Nanobody binding to an L,D-TPase catalytic domain-containing protein

This site on an L,D-TPase catalytic domain-containing protein poses a mixed chemical problem. Its loops offer mostly bare backbone and nonpolar side chains, while the neighbouring helices carry charges of both signs. A binder has to cover the nonpolar surface while giving partners to the polar groups it takes out of water.

Target sequence: MGSGATPRGVHVVRARFGAGLPPGAVLLGRKFSGEVFDAELGARFPERDWVLSRILWLGGMEPGRNLGGDVDSFRRFIYIHGTPDYEPMGTPASHGCIRMRNDAVIRLFDQVSVGTRVTITD

Starting nanobody (VHH): EVQLVESGGGLVQPGGSLTLSCAASGFTVSGYFMAWYRQAPGKKRELVAGVADEDNIGYMDSVKGRFTISRDNAKNSVYLQMNSLRAEDTAVYYCAARLNPYYPEQYWGQGTLVTVSS

The predicted pose of the binder on its target:
């Protein structure tokens, strides 16, 4: 909310969405849309910020830095999520989310649980 | 030894209903992503509906509100209830399963034809 940048510091995984879905499953409002991303779908909506495969919804643990007020990571909907495989990793993510390749986010999802700590650094 | 066998296809009038069934063997359907795909002549195969669990169910836009995917764990089967059928729903329908969570669906049935025609 504040700067729109990815919030730094210690976070926790507060919620997980997309368990069991195929790689590239499109998520809208944290729900499976029924679509799986491919180049044709991407071409129809070239400006769309794609949330694919899995969502790990982060909550901050550091009051004033990533918890509370305008900086609250959970209220800002800060996710770790999949993106189209052809996108460069470094493309600015809208609203500070952390983008991963679809295979990577699926593996991460299977390795973490609600309550797992995630530290975001530069 | 994994097998998926579809049934329930046929000819139906527009506005009608049909239930497709997919009997699975070699694995338990409740543990895995199960899906129905369809392929109309000259078109690519498209995902119609998929279910991983009760919180992870999705439908293609054109069938939302008309089709329902479900599982019956006692019969080790997956169903597609198709209501308010339209001519554009005409296709061969395939049941598919994803047993390896890191890869797309690995197992497919032979398909069942649904024809929606006057």
């Amino acid at each position: 909310m504040g700067s729109g940048a990815t919030p730094r510091g210690v976070h926790v995984v507060r919620a997980r969405f997309g368990a069991g879905l195929p790689p590239g499953a499109v998520l809208l409002g944290r729900k499976f849309s029924g679509e799986v991303f491919d180049a044709e779908l991407g071409a129809r909506f070239p400006e769309r910020d794609w949330v694919l495969s899995r969502i790990l919804w982060l909550g901050g643990m550091e009051p004033g830095r990533n918890l509370g007020g305008d900086v609250d990571s959970f209220r800002r909907f800060i996710y770790i999520h999949g993106t189209p495989d052809y996108e460069p990793m470094g493309t600015p993510a809208s609203h500070g989310c952390i983008r991963m390749r679809n295979d990577a986010v699926i593996r991460l999802f299977d390795q973490v649980s609600v309550g797992t700590r995630v530290t975001i650094t530069d | 030894e994994v097998q998926l066998v579809e049934s329930g296809g046929g000819l139906v009038q527009p506005g009608g209903s049909l239930t497709l069934s997919c009997a699975a063997s070699g694995f338990t359907v409740s543990g895995y992503f199960m899906a129905w795909y369809r392929q109309a002549p000259g078109k690519k195969r498209e995902l119609v509906a998929g279910v991983a669990d009760e919180d992870n169910i999705g439908y293609m836009d054109s069938v939302k509100g008309r089709f329902t995917i479900s599982r019956d764990n006692a019969k080790n089967s997956v169903y597609l209830q198709m209501n308010s059928l339209r001519a554009e729903d005409t296709a061969v329908y395939y049941c598919a399963a994803r047993l390896n969570p890191y890869y797309p669906e690995q197992y497919w049935g032979q398909g069942t034809l649904v024809t929606v025609s006057s």

All structures and binding effects here are computed, so they are plausible guesses rather than measurements. Numbering runs sequentially along each chain, without an antibody scheme.

Initially, the binder's F33 (CDR1), A52 and N56 (CDR2) and R98 (CDR3) meet the target's G18–P23 loop. Binder Y102 (CDR3) lies on the target helix bearing I106, R107 and D110, and framework K44 forms salt bridges with target D38 and E40. Each trial modifies the incumbent, the best design so far, and mutations carry forward only where stated.

Trial 1. F33M+Y59F replaces a ring resting on target L21, P22 and F32, and a CDR2 tyrosine grazing target S33 and G34. Predicted binding is much weaker. The variant has no reliable pose, perhaps because flexible methionine cannot replace a flat ring in this nonpolar patch, though Y59F may contribute.

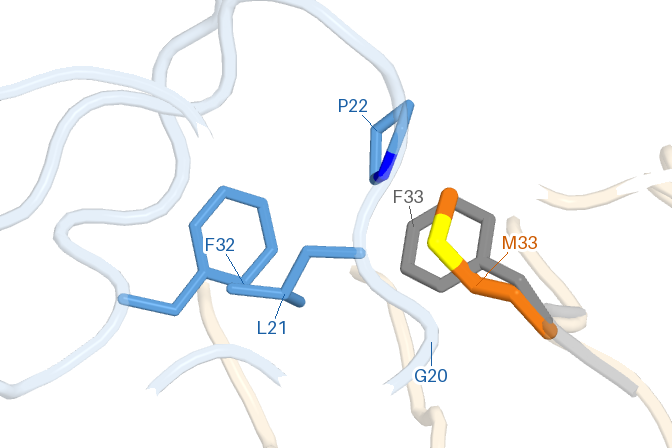
F33M overlaid on the incumbent's pose beside target G20, L21, P22 and F32, with the old side chain gray, the new one orange and target residues blue. In every panel, a dashed line is a polar contact in that particular model; some don't hold up in repeat predictions, and the text doesn't count them.

Trial 2. F33L+R98I+P101V changes the same ring and two CDR3 residues. R98 hydrogen-bonds to the backbone of target G20 and L21 and lies against P22 and P23, while P101 skims target I106. The set is predicted to weaken binding greatly. No dependable complex emerges, possibly because aromatic packing and backbone hydrogen bonds are removed together.

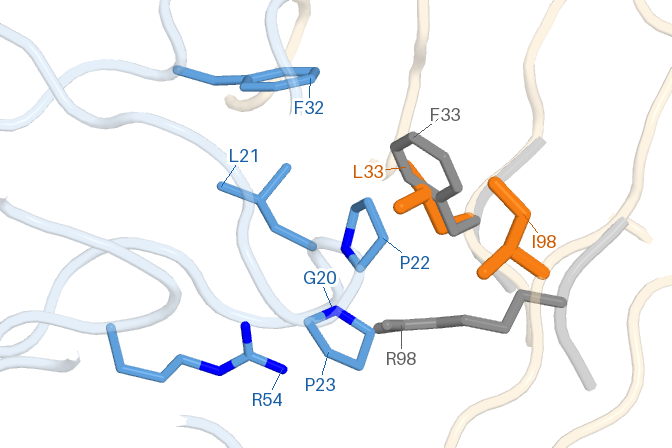
F33L and R98I overlaid on the incumbent's pose, with target G20–P23, F32 and R54.

Trial 3. P101W+Y103M+P104Y alters CDR3 residues that only brush the target, the first at I106 and the others at P23. Predicted binding is far weaker, and the binder's placement becomes uncertain. Prolines restrict the backbone, so losing both may disturb the loop's shape.

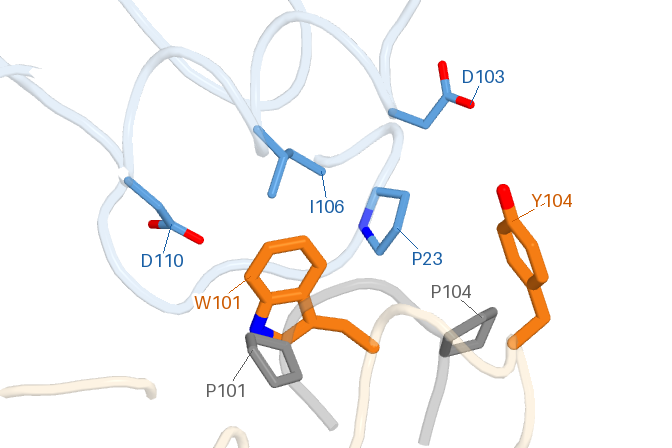
P101W and P104Y with target P23, D103, I106 and D110.

Trial 4. Y103K+Q106Y replaces, in CDR3, the tyrosine grazing target P23 and a glutamine with no lasting contact. The pair is predicted to strengthen binding and joins the incumbent. K103 makes no steady contact, Y106 lightly touches target P22, and binder R98 loses its hydrogen bond to target L21. These contacts do little to explain the gain.

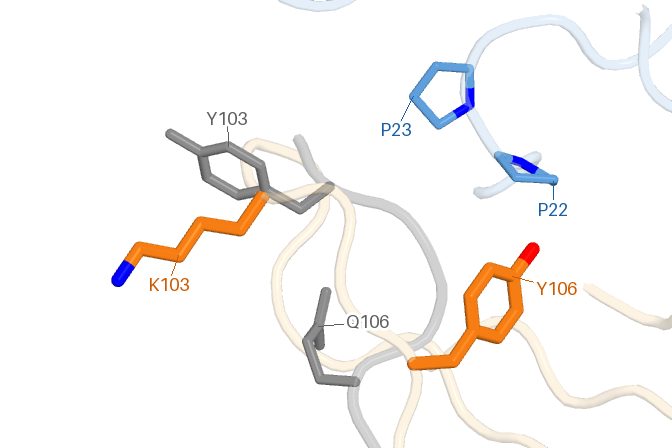
Q106Y and Y103K with target P22 and P23.

Trial 5. A52G+Y106Q removes the CDR2 methyl group lying on target G20 and the new ring near target P22. Predicted binding is much weaker, with no trustworthy pose. Glycine may leave a gap and loosen CDR2, but its effect cannot be separated from that of the reversion.

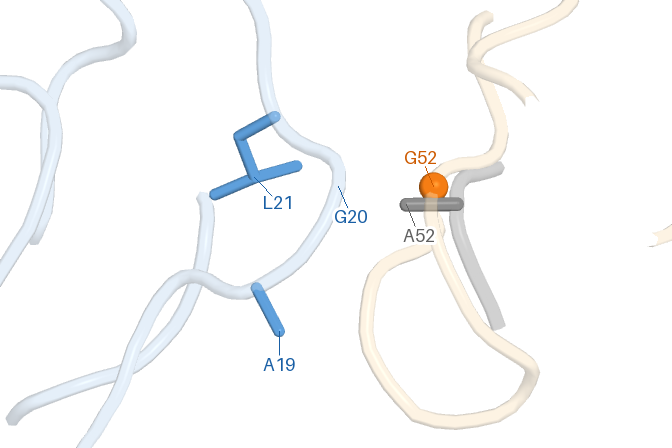
A52G with target A19, G20 and L21.

Trial 6. G50M+D53L+N56F makes CDR2 bulkier and more hydrophobic. G50 and D53 graze target F32 and A19 respectively, while N56 rests on target G18 and L21 and hydrogen-bonds to the A19 backbone. Together they are predicted to weaken binding sharply. The complex is poorly defined, plausibly through crowding and loss of that hydrogen bond.

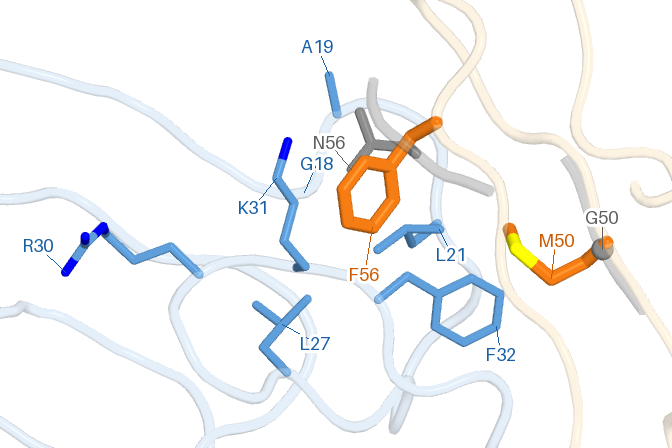
N56F and G50M overlaid on the incumbent's pose, with target residues including G18, A19, L21 and F32.

Trial 7. D55E+N100D+P101R changes two residues without steady contacts, in CDR2 and CDR3, and the proline skimming target P23 and I106. Predicted binding is stronger, and all three mutations are kept. R101 lies against target D110 and forms a salt bridge with it. This charge pairing is the likeliest cause, since E55 and D100 gain no contacts.

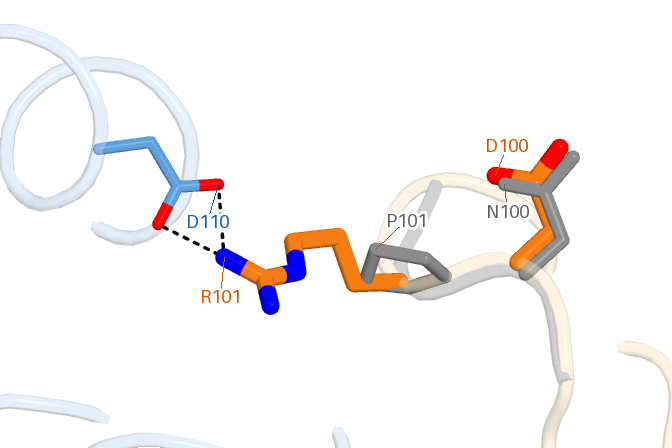
P101R and N100D with target D110.

Trial 8. R98Q+R101Y+E105D replaces the arginine on target P22 and P23, the arginine paired with target D110, and a CDR3 glutamate with no partner. The combination is predicted to weaken binding. Q98 keeps only P22, Y101 meets target I106 and hydrogen-bonds to R54 and D110, and binder L47 reaches target E35. Neutral hydrogen bonds may not repay the lost salt bridge.

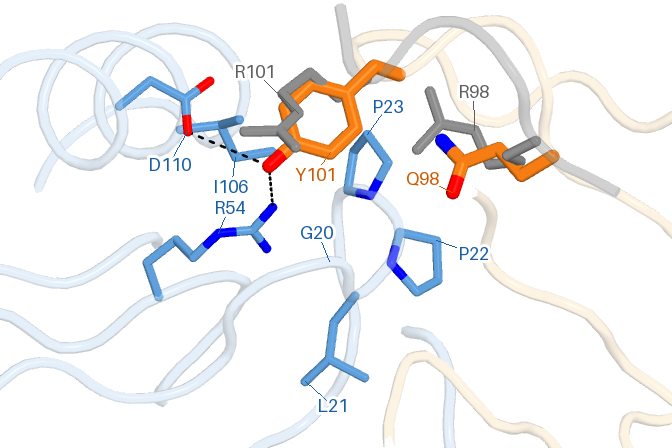
R101Y and R98Q with target G20–P23, R54, I106 and D110.

Trial 9. F33L+R98E+R101T changes the same arginines and the ring on target L21, P22 and F32. Predicted binding is far weaker, and no convincing pose is found. Giving up both the aromatic ring and the salt bridge is a plausible cause.

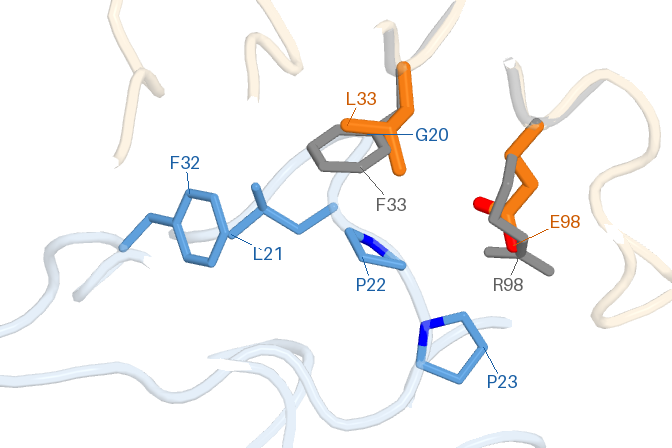
F33L and R98E overlaid on the incumbent's pose, with target G20–P23 and F32.

Trial 10. V29I+R98Q+R101Y alters a noncontacting CDR1 valine along with the arginines on target P22, P23 and D110. The result is weaker predicted binding. I29 stays off the target, Q98 retains P22, and Y101 merely brushes target P23 and I106. As in trial 8, tyrosine seems a poor substitute for a positive charge.

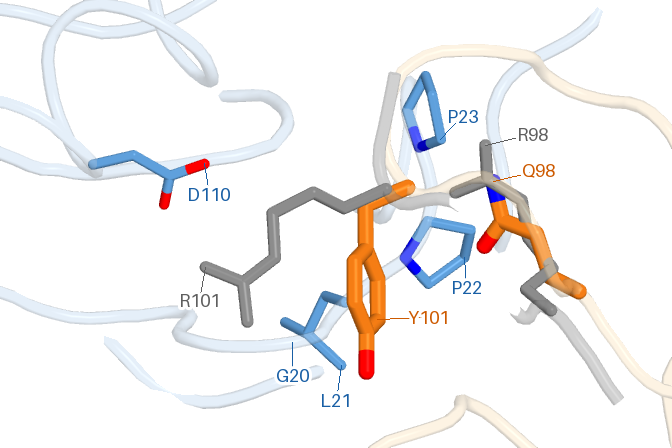
R101Y and R98Q with target G20–P23 and D110.

Trial 11. Y59H changes the CDR2 ring grazing target S33 and G34. Predicted binding is about the same, so the incumbent stays. Histidine makes the same faint contacts, suggesting that this edge position tolerates a smaller polar ring.

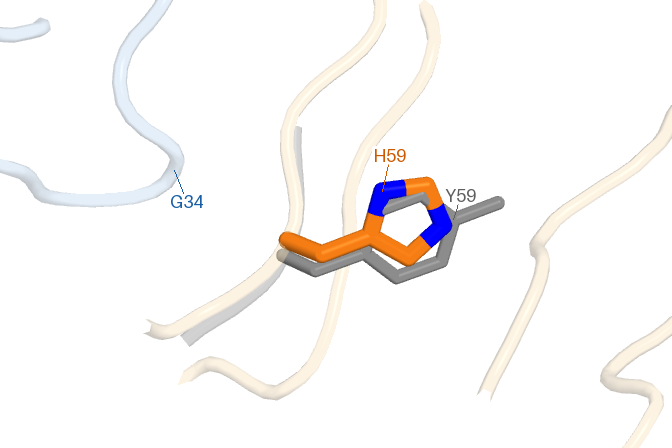
Y59H with target G34.

Trial 12. R98Q+Y102M+Y106R replaces the arginine on target P22 and P23 and two tyrosines. Y102 rests on target I106 and R107 and hydrogen-bonds to D110, while Y106 skims target P22. These mutations are predicted to weaken binding. Q98 and R106 remain at P22, and M102 covers target D103, I106 and R107. Methionine has no hydroxyl to offer D110, which may explain part of the loss.

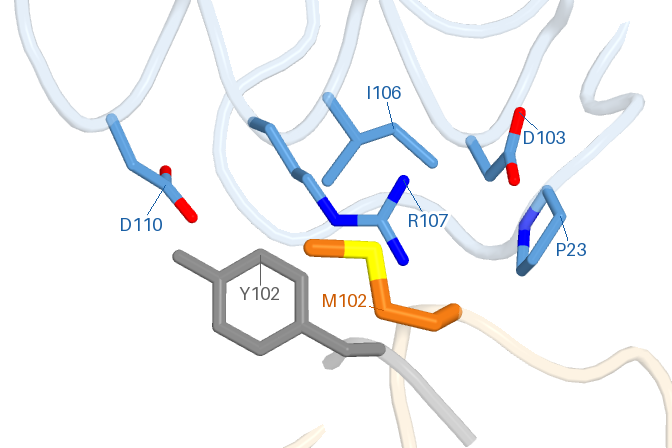
Y102M with target P23, D103, I106, R107 and D110.

Trial 13. R98N alone shortens and neutralises the side chain on target P22 and P23. Predicted binding is stronger, making this the incumbent. N98 keeps P22, binder L47 gains target E35, and binder A52 gains target L21. R101 loses packing against target D110 but retains the salt bridge. A compact residue may let the binder settle closer, which suggests that the earlier R98Q variants suffer from their accompanying mutations.

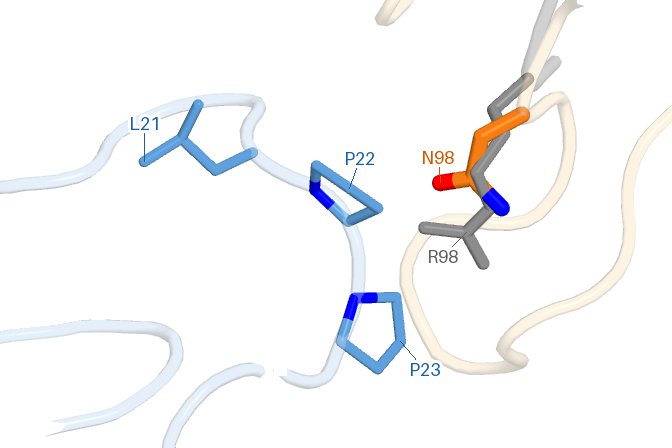
R98N with target L21, P22 and P23.

Trial 14. N56I+N98F+Y106I replaces the asparagine bonded to the target A19 backbone, the asparagine on target P22, and the tyrosine grazing target P22 and V36. Predicted binding is much weaker. I56 keeps target L21 but loses G18 and the hydrogen bond, F98 stays on P22, and binder I106 makes no steady contact. Binder A52 and R101 also lose some packing, while L47 gains target G34. Leaving the loop backbone without its polar partner probably contributes.

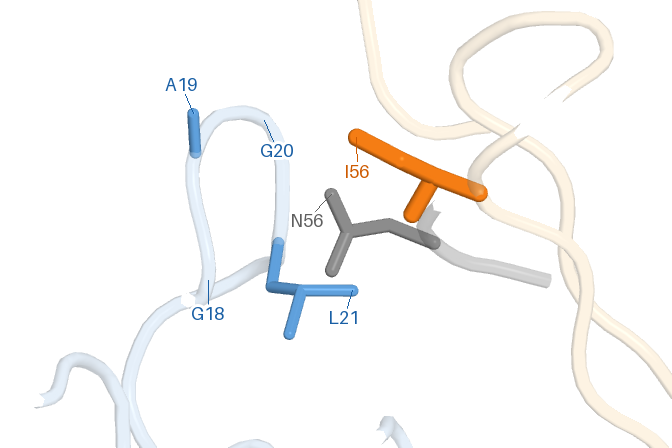
N56I with target G18, A19, G20 and L21.

Trial 15. Y106D swaps the ring brushing target P22 and V36 for a short acid. This single mutation is predicted to weaken binding greatly. D106 has no lasting contact, but losing such light contacts hardly explains so large an effect. The ring may support CDR3, or the charge may be unwelcome near the target's acidic residues.

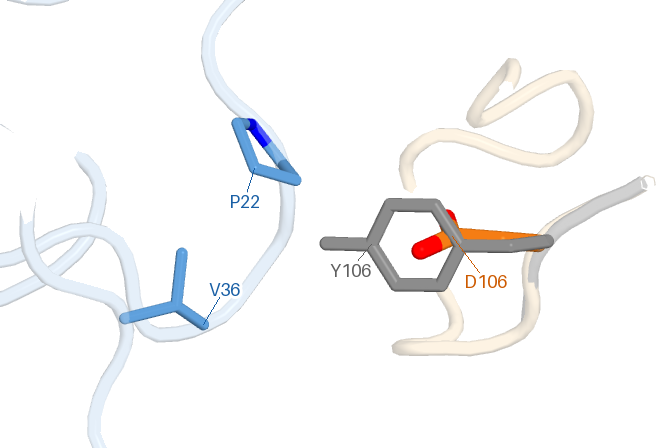
Y106D with target P22 and V36.

Trial 16. N56W+R101V+Y106W changes the hydrogen-bond partner of target A19, the arginine on target I106 and D110, and the ring near target P22 and V36. Predicted binding is far weaker, with no reliable placement. Tryptophan may be too large at position 56, and valine cannot form the salt bridge.

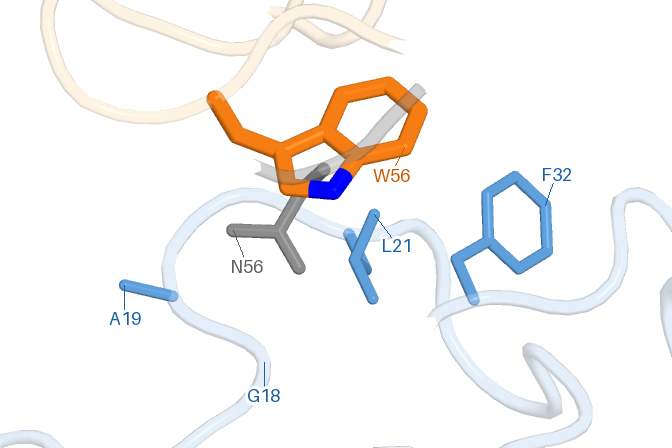
N56W with target G18, A19, L21 and F32.

Trial 17. F33Y+D53N+E105Y alters the ring on target L21, P22 and F32, the aspartate grazing target A19, and a noncontacting glutamate. Predicted binding is essentially unchanged, and the incumbent stands. Y33 preserves the packing, N53 hydrogen-bonds to the A19 backbone, and Y105 finds no partner. Keeping a ring at position 33 appears sufficient, while the added hydrogen bond brings no evident net gain.

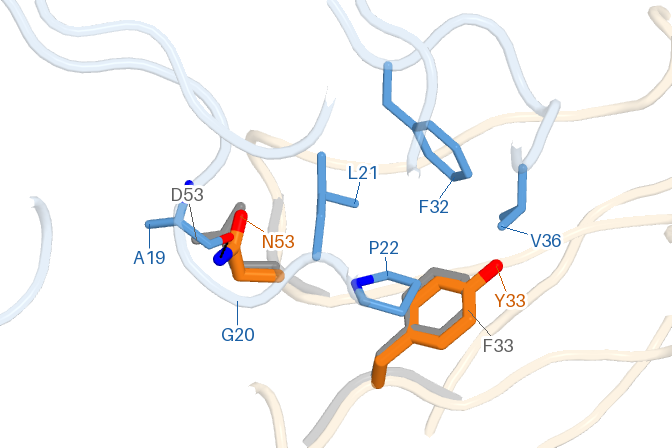
F33Y and D53N with target A19–P22, F32 and V36.

The best design comes from trial 13 and carries D55E+R98N+N100D+P101R+Y103K+Q106Y. Its predicted binding is far stronger than that of the starting design, and its interface is modelled with confidence.

Final sequence: EVQLVESGGGLVQPGGSLTLSCAASGFTVSGYFMAWYRQAPGKKRELVAGVADEENIGYMDSVKGRFTISRDNAKNSVYLQMNSLRAEDTAVYYCAANLDRYKPEYYWGQGTLVTVSS

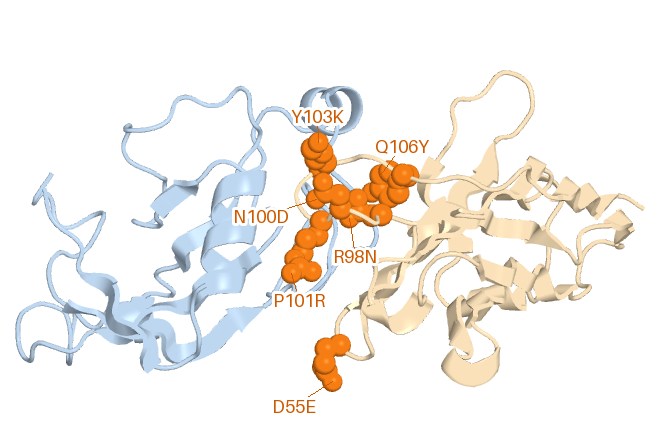
The final complex, with the target pale blue, the binder pale orange and side chains that differ from the start as orange spheres.

At the target's loops, the predictions favor an aromatic ring at binder position 33 over target L21, P22 and F32, alanine at 52 against target G20 and L21, and asparagine at 56 to bond with the target A19 backbone. Beside target P22, they prefer compact asparagine to arginine at binder position 98, and favor tyrosine at 106 despite its light contact. At the helix, they favor arginine at binder position 101 and tyrosine at 102, which both cover target I106 and offer D110 a salt bridge and a hydrogen bond respectively. Binder K44, L47 and P104 complete the interface at target E40, E35 and P23.

The clearest thing to avoid is aspartate at binder position 106. On the less direct evidence of combined mutations, the predictions also disfavor nonaromatic residues at 33, large hydrophobic residues at 56, and removing the charge at 101 or the tyrosine at 102.